# Design review: a nanobody against the naphthalene 1,2-dioxygenase ferredoxin

The starting design was a nanobody (VHH) that sat against a largely acidic face of its target, the ferredoxin subunit of a bacterial naphthalene 1,2-dioxygenase system.

Target sequence: MANWIDACSADDIDEEDVIRFDHEGRTFAIYRSPDDEYFCTDGLCTHENVHLADGLVMDHTIECPKHNGQFDYRTGEAARAPVCVNLGVYPVKVEGDRVLIEI

Starting design: QVQLQESGGGLVQPGGSLRLSCAASGFTLSKKRMYWVRQAPEKGLEWVSTINAKSGRTTYKESVKGRFTVSRDNAKNTLYLQMNSLKPEDAAQYYCATNVKVERFLKSLYRGQGTQVTVSS

Co-folded model of the target and the binder:
Amino acid sequence: MANWIDACSADDIDEEDVIRFDHEGRTFAIYRSPDDEYFCTDGLCTHENVHLADGLVMDHTIECPKHNGQFDYRTGEAARAPVCVNLGVYPVKVEGDRVLIEI
Amino acid sequence: QVQLQESGGGLVQPGGSLRLSCAASGFTLSKKRMYWVRQAPEKGLEWVSTINAKSGRTTYKESVKGRFTVSRDNAKNTLYLQMNSLKPEDAAQYYCATNVKVERFLKSLYRGQGTQVTVSS
């Protein structure tokens, strides 16, 4: 059974940016694309124990704040070394002004 | 039409400070996510910091966090980078930048001519 969690307001995230969301001991990164679409991945970089919400969002990529590794935040795909392990991704929907994630 | 002009670079000793300016024209700076990037000899462009359009939220590469501060003056359409506690590894050509649409579904960084920061004892 799907479990949709209310994570934030849609306006809590600027266009082309990311925020941290913590829920029940887990941590996530929630993105707003330049096209006003919302996405969610695991919060921690798969290469280093650093949070992706502190990194650089550019177009559809998230760059690790400590290294030059990049992921496509829409798919979780590791796109540039040193990262080579994909991020987990989670379905997102927007209802009214709320961003919901399925975890 | 879009122009970015960086200034404020120079030679400083380790531990010194510089304040870079980026005068923007041809667009409203507060309506675009702005970046500071840098390029050292024989290296590619390295992201340094960002400032968001709406919220003004700032983000920094780990190696400069706590030492550099990005800010903007929307009335002057100018972006700033205050650089404190400068280290030799900070020496680079510094650019302010913004994304511009190059092709459908693709964006590229547009940057100015840059300003040189040199750190030597």

Structures and binding effects alike were computed, not measured. Numbering is sequential along each chain and follows no antibody scheme.

The binder's R33 in CDR1 and N52, S55 and R57 in CDR2 gathered around target D14, E16 and D17, while CDR3's K107 paired with E16. Binder Y35 and W47 covered a patch formed by target G55, L56 and M58. Framework residues K61 and E62 met the target stretch from E63 to N68.

## 1. T50V, N52Y, G56E, R57K

In CDR2, T50 grazed target L56, N52 hydrogen-bonded to D14 and D17, G56 had no steady partner, and R57 formed a salt bridge with D17. When these replacements entered the starting design, predicted binding declined. No reliable pose emerged, perhaps because both links to target D17 were disturbed.

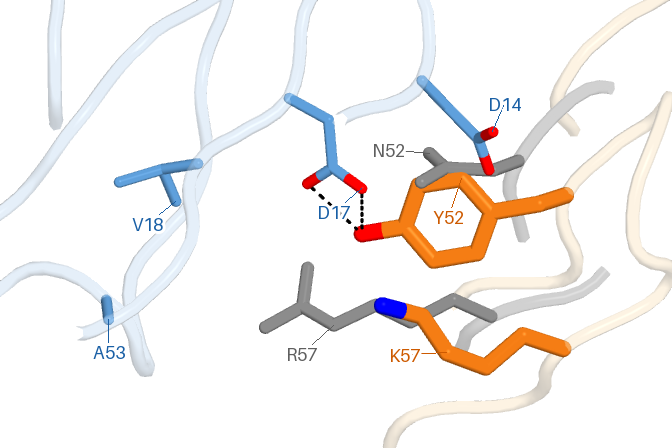
N52Y and R57K are shown by target D14, D17, V18 and A53, with old side chains gray, new ones orange and target residues blue. Only one of the repeated predictions is pictured each time, with dashes for its possible hydrogen bonds; the text goes by what most predictions agree on, which may be fewer bonds.

## 2. R33Y, N52K, N99R, K107W

Binder R33 and K107 made salt bridges to target D17 and E16 respectively, N52 bonded to D14 and D17, and N99 brushed E16 and M58. Under these replacements, modelled binding was worse, so the starting design stayed. The variant's placement was uncertain, and no single change could be blamed.

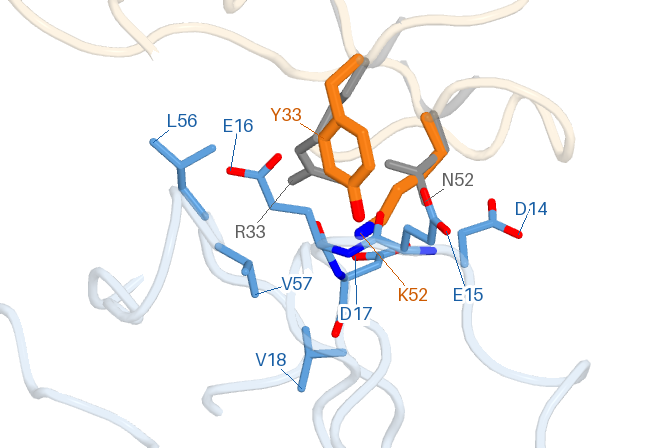
R33Y and N52K are overlaid on the earlier pose near target D14, E16 and D17.

## 3. F105G

F105 in CDR3 had no lasting contact with the target. The computed verdict was an improved binder, which became the best design so far. Glycine found no partner either, so contacts did not explain the gain.

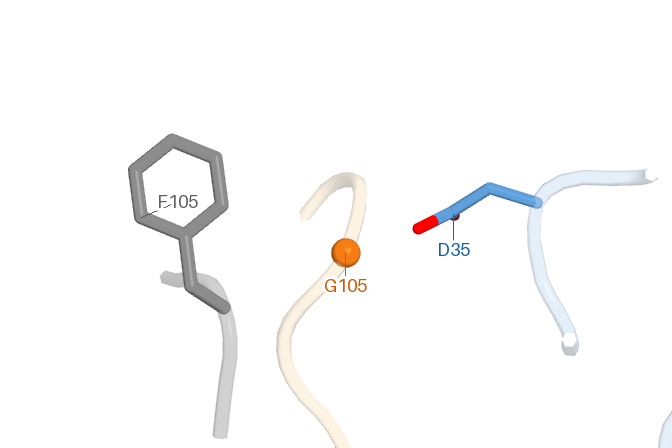
F105G is shown with target D35.

## 4. Y35E, T59V, N99P, L109R

Binder Y35 rested on target L56 and M58, T59 skimmed D54 and G55, N99 hydrogen-bonded to E16, and L109 lay against M58. When these replacements were introduced, predicted binding fell sharply. No dependable pose remained. Placing charges against a hydrophobic patch was one plausible cause.

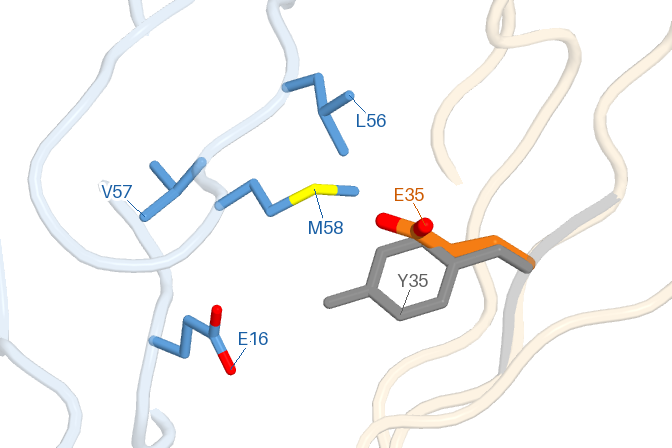
Y35E is overlaid on the earlier pose near target E16, L56, V57 and M58.

## 5. T59Y, N99R, G105Y, K107E

Binder T59 lightly touched target D54 and G55, N99 bonded to E16, G105 had no regular partner, and K107 grazed E16 and P34. Under this set, expected binding was worse. The pose was unresolved, leaving the cause open.

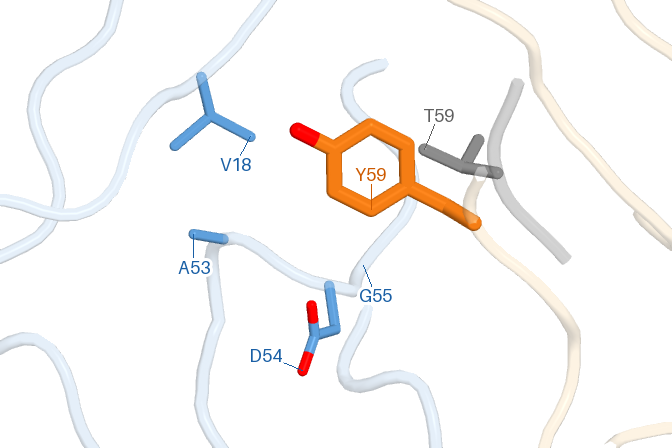
T59Y is shown with target V18, A53, D54 and G55.

## 6. K54R

K54 in CDR2 only brushed target D14. The predicted verdict was a severely impaired binder. It could not be placed with confidence, and since arginine kept the positive charge, simple chemistry offered little explanation.

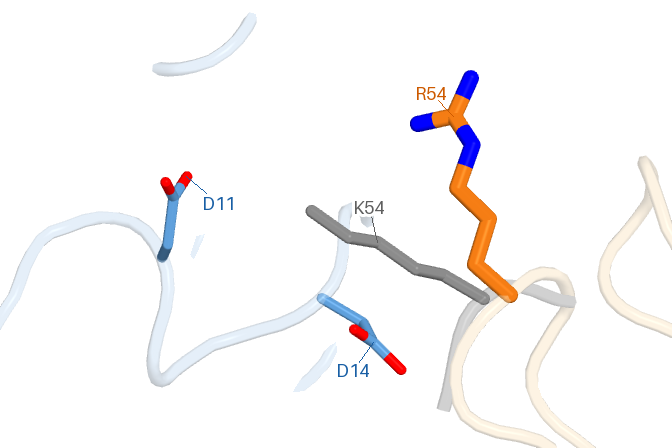
K54R is overlaid on the earlier pose beside target D11 and D14.

## 7. K54H, T59S

Binder K54 made glancing contact with target D14, as T59 did with target D54 and G55. When both were replaced in the best design so far, modelled binding declined. No trustworthy pose resulted, and such faint contacts did not account for the loss.

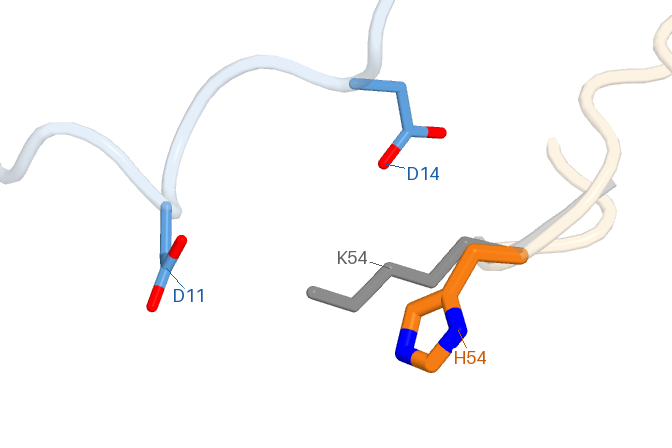
K54H is overlaid on the earlier pose beside target D11 and D14.

## 8. K54P, G105E

Binder K54 skimmed target D14, while G105 held nothing steadily. Under this pair, predicted binding was worse, and the step 3 design remained ahead. The pose was uncertain. Proline may have strained CDR2, or the more negative charge may have suited the acidic surface poorly.

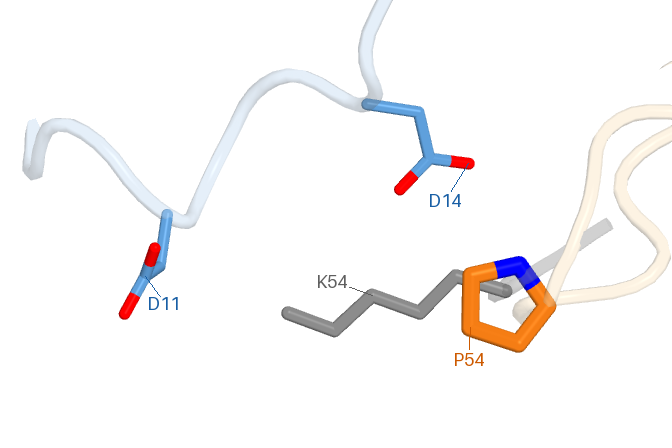
K54P is overlaid on the earlier pose beside target D11 and D14.

## 9. G105F, K107S

In CDR3, G105 lacked a stable contact and K107 grazed target E16 and P34. The computed verdict was an improved binder, carried forward as the best design so far. The restored F105 brushed target M58, and S107 had no steady partner. Only K107S separated this variant from the start, so serine was favored over lysine there, although its contacts did not show why.

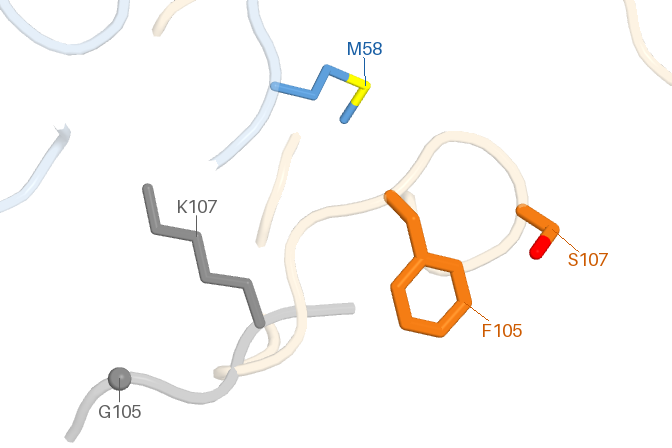
K107S and G105F are shown with target M58, the old binder overlaid on the new pose.

## 10. N52T

Binder N52 hydrogen-bonded to both target D14 and D17. When threonine took its place, predicted binding declined. T52 kept the bond to D14 but merely leaned on D17, and binder R33 traded a backbone bond with target V57 for one with E15. The shorter side chain probably could not bridge both carboxylates.

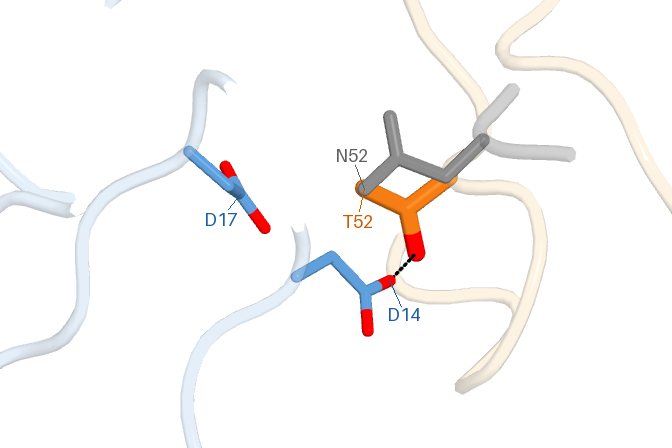
N52T is shown with target D14 and D17.

## 11. T59Y, N99R, F105Y, S108I

Of these binder residues, only F105 reached the target, faintly, at M58. Under the replacements, modelled binding was worse. Y59 met target L56 and R99 formed a salt bridge with E16, but the pose shifted. Binder R57 lost its bridge to target D17, Y35 left L56 and W47 left G55, losses that likely outweighed the gains.

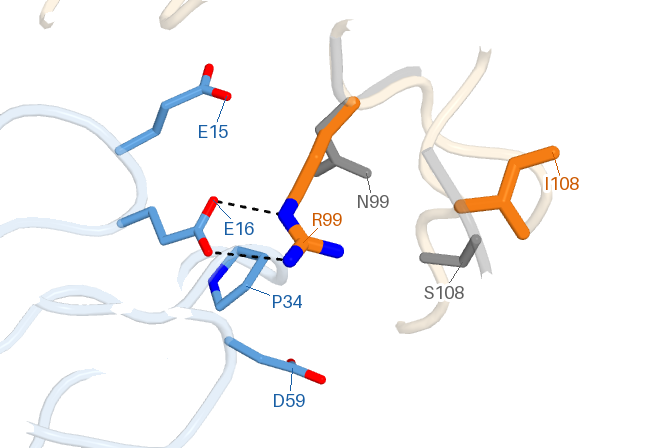
N99R and S108I are shown with target E15, E16, P34 and D59, the old binder overlaid on the new pose.

## 12. K32H, S108I

Neither K32 in CDR1 nor S108 in CDR3 touched the target consistently. The predicted verdict was a greatly impaired binder. The new residues made no steady contacts either, so the interface gave no direct explanation.

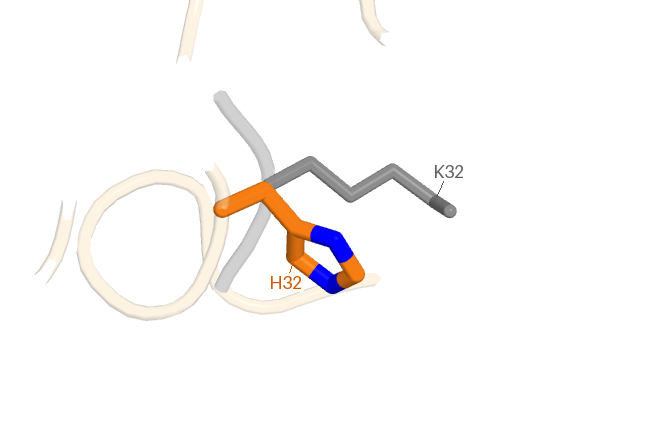
K32H is shown with no target residue close enough to draw.

## 13. R57W

Binder R57 paired with target D17 and hydrogen-bonded to the backbone of A53. When tryptophan was introduced, expected binding dropped steeply. No reliable pose survived, probably because a bulky neutral ring could not reproduce arginine's charge and hydrogen bonding.

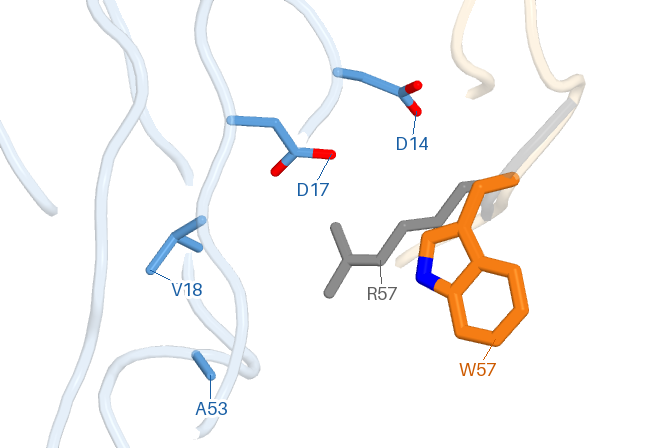
R57W is overlaid on the earlier pose near target D14, D17, V18 and A53.

## 14. Y35R, L106V

Binder Y35 lay against target L56, and L106 against M58. Under this pair, computed binding was far worse. The placement was uncertain. As in step 4, a charge at position 35 may have spoiled hydrophobic packing, though neither step isolated it.

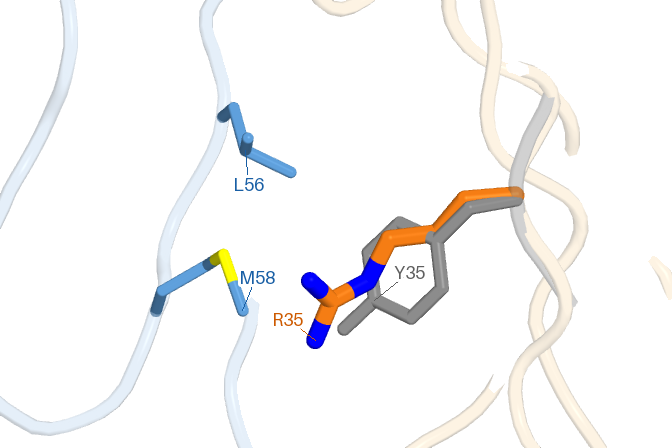
Y35R is overlaid on the earlier pose beside target L56 and M58.

## 15. N52T, N99K, F105Y, L106D

Binder N52 bonded to target D14 and D17, N99 had no steady partner, and F105 grazed M58 while L106 rested on it. The predicted verdict was an impaired binder, leaving the step 9 design in place. K99 gained salt bridges to target E16 and D59, but T52 lacked the D17 hydrogen bond, and D106 left M58 to skim target D59 and H60. The new bridges apparently did not offset those losses.

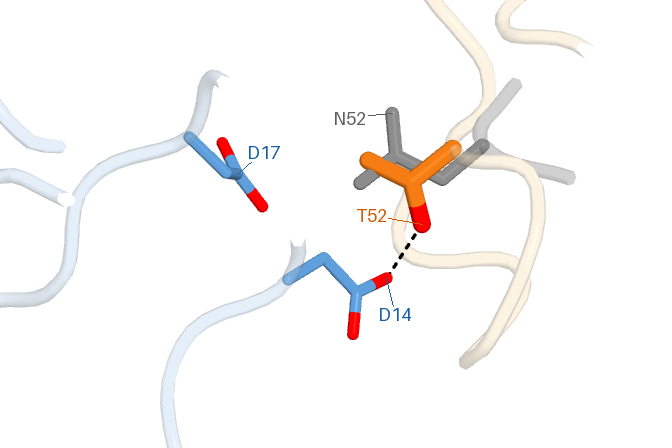
N52T is shown beside target D14 and D17.

## 16. N52T, K54R, S55M, S108D

Binder N52 hydrogen-bonded to target D14 and D17, and S55 to D14, while K54 and S108 had no stable contacts. When these replacements entered the best design so far, predicted binding improved, and all were kept.

T52 still bonded to target D14. R54 formed a salt bridge with D14 and bonded to the D11 backbone, despite lying near the target's positive R32. M55 spread across target D12, I13 and D14, and D108 had no steady partner. Elsewhere, binder V102 settled against target P34 and D59.

N52T and K54R had each fared worse alone, the latter in an earlier background. Methionine's packing may have helped them fit, but no variant separated the contributions.

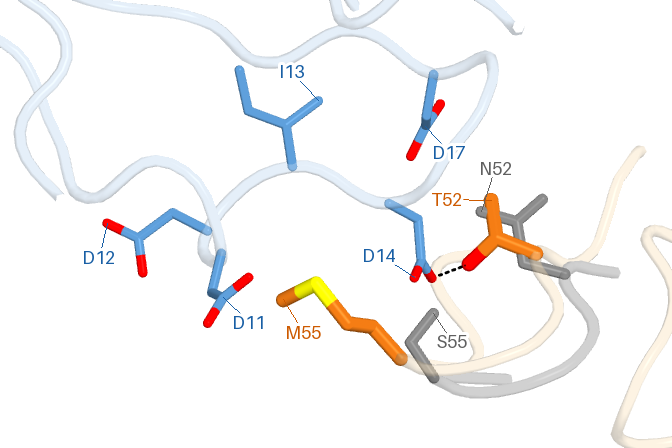
N52T and S55M are shown with target D11, D12, I13, D14 and D17.

## The best design

The step 16 variant ranked highest, differing from the start by N52T, K54R, S55M, K107S and S108D. Its predicted binding was far better than the starting design's, with moderate confidence in the modelled interface.

Final sequence: QVQLQESGGGLVQPGGSLRLSCAASGFTLSKKRMYWVRQAPEKGLEWVSTITARMGRTTYKESVKGRFTVSRDNAKNTLYLQMNSLKPEDAAQYYCATNVKVERFLSDLYRGQGTQVTVSS

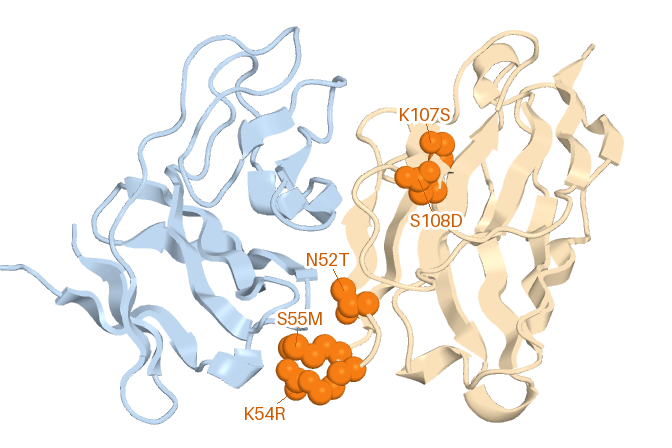
The whole final complex is shown with the target pale blue, the binder pale orange and side chains that differ from the start as orange spheres.

## What this target wants from a binder

The predictions favored a CDR2 fitted to the acidic target stretch from D11 to D17. That meant arginine at binder position 57 for target D17, with T52, R54 and M55 as a group supplying hydrogen bonds, charge and packing around D14. Binder R33 held the neighboring target backbone at E15 and E16.

They also favored aromatic or aliphatic cover for the hydrophobic patch, with binder Y35 and W47 on target L56, and L106 and L109 on M58. Framework K61 and K65 paired with target E63 and D54, though neither was varied. A small serine was preferred to lysine at binder position 107.

The predictions argued against tryptophan at binder position 57, against changing 52 or 54 alone and, from combined replacements only, against charges at 35, 106 or 109. Extra salt bridges to target E16 did not pay when they came with lost contacts at D17 and the hydrophobic patch.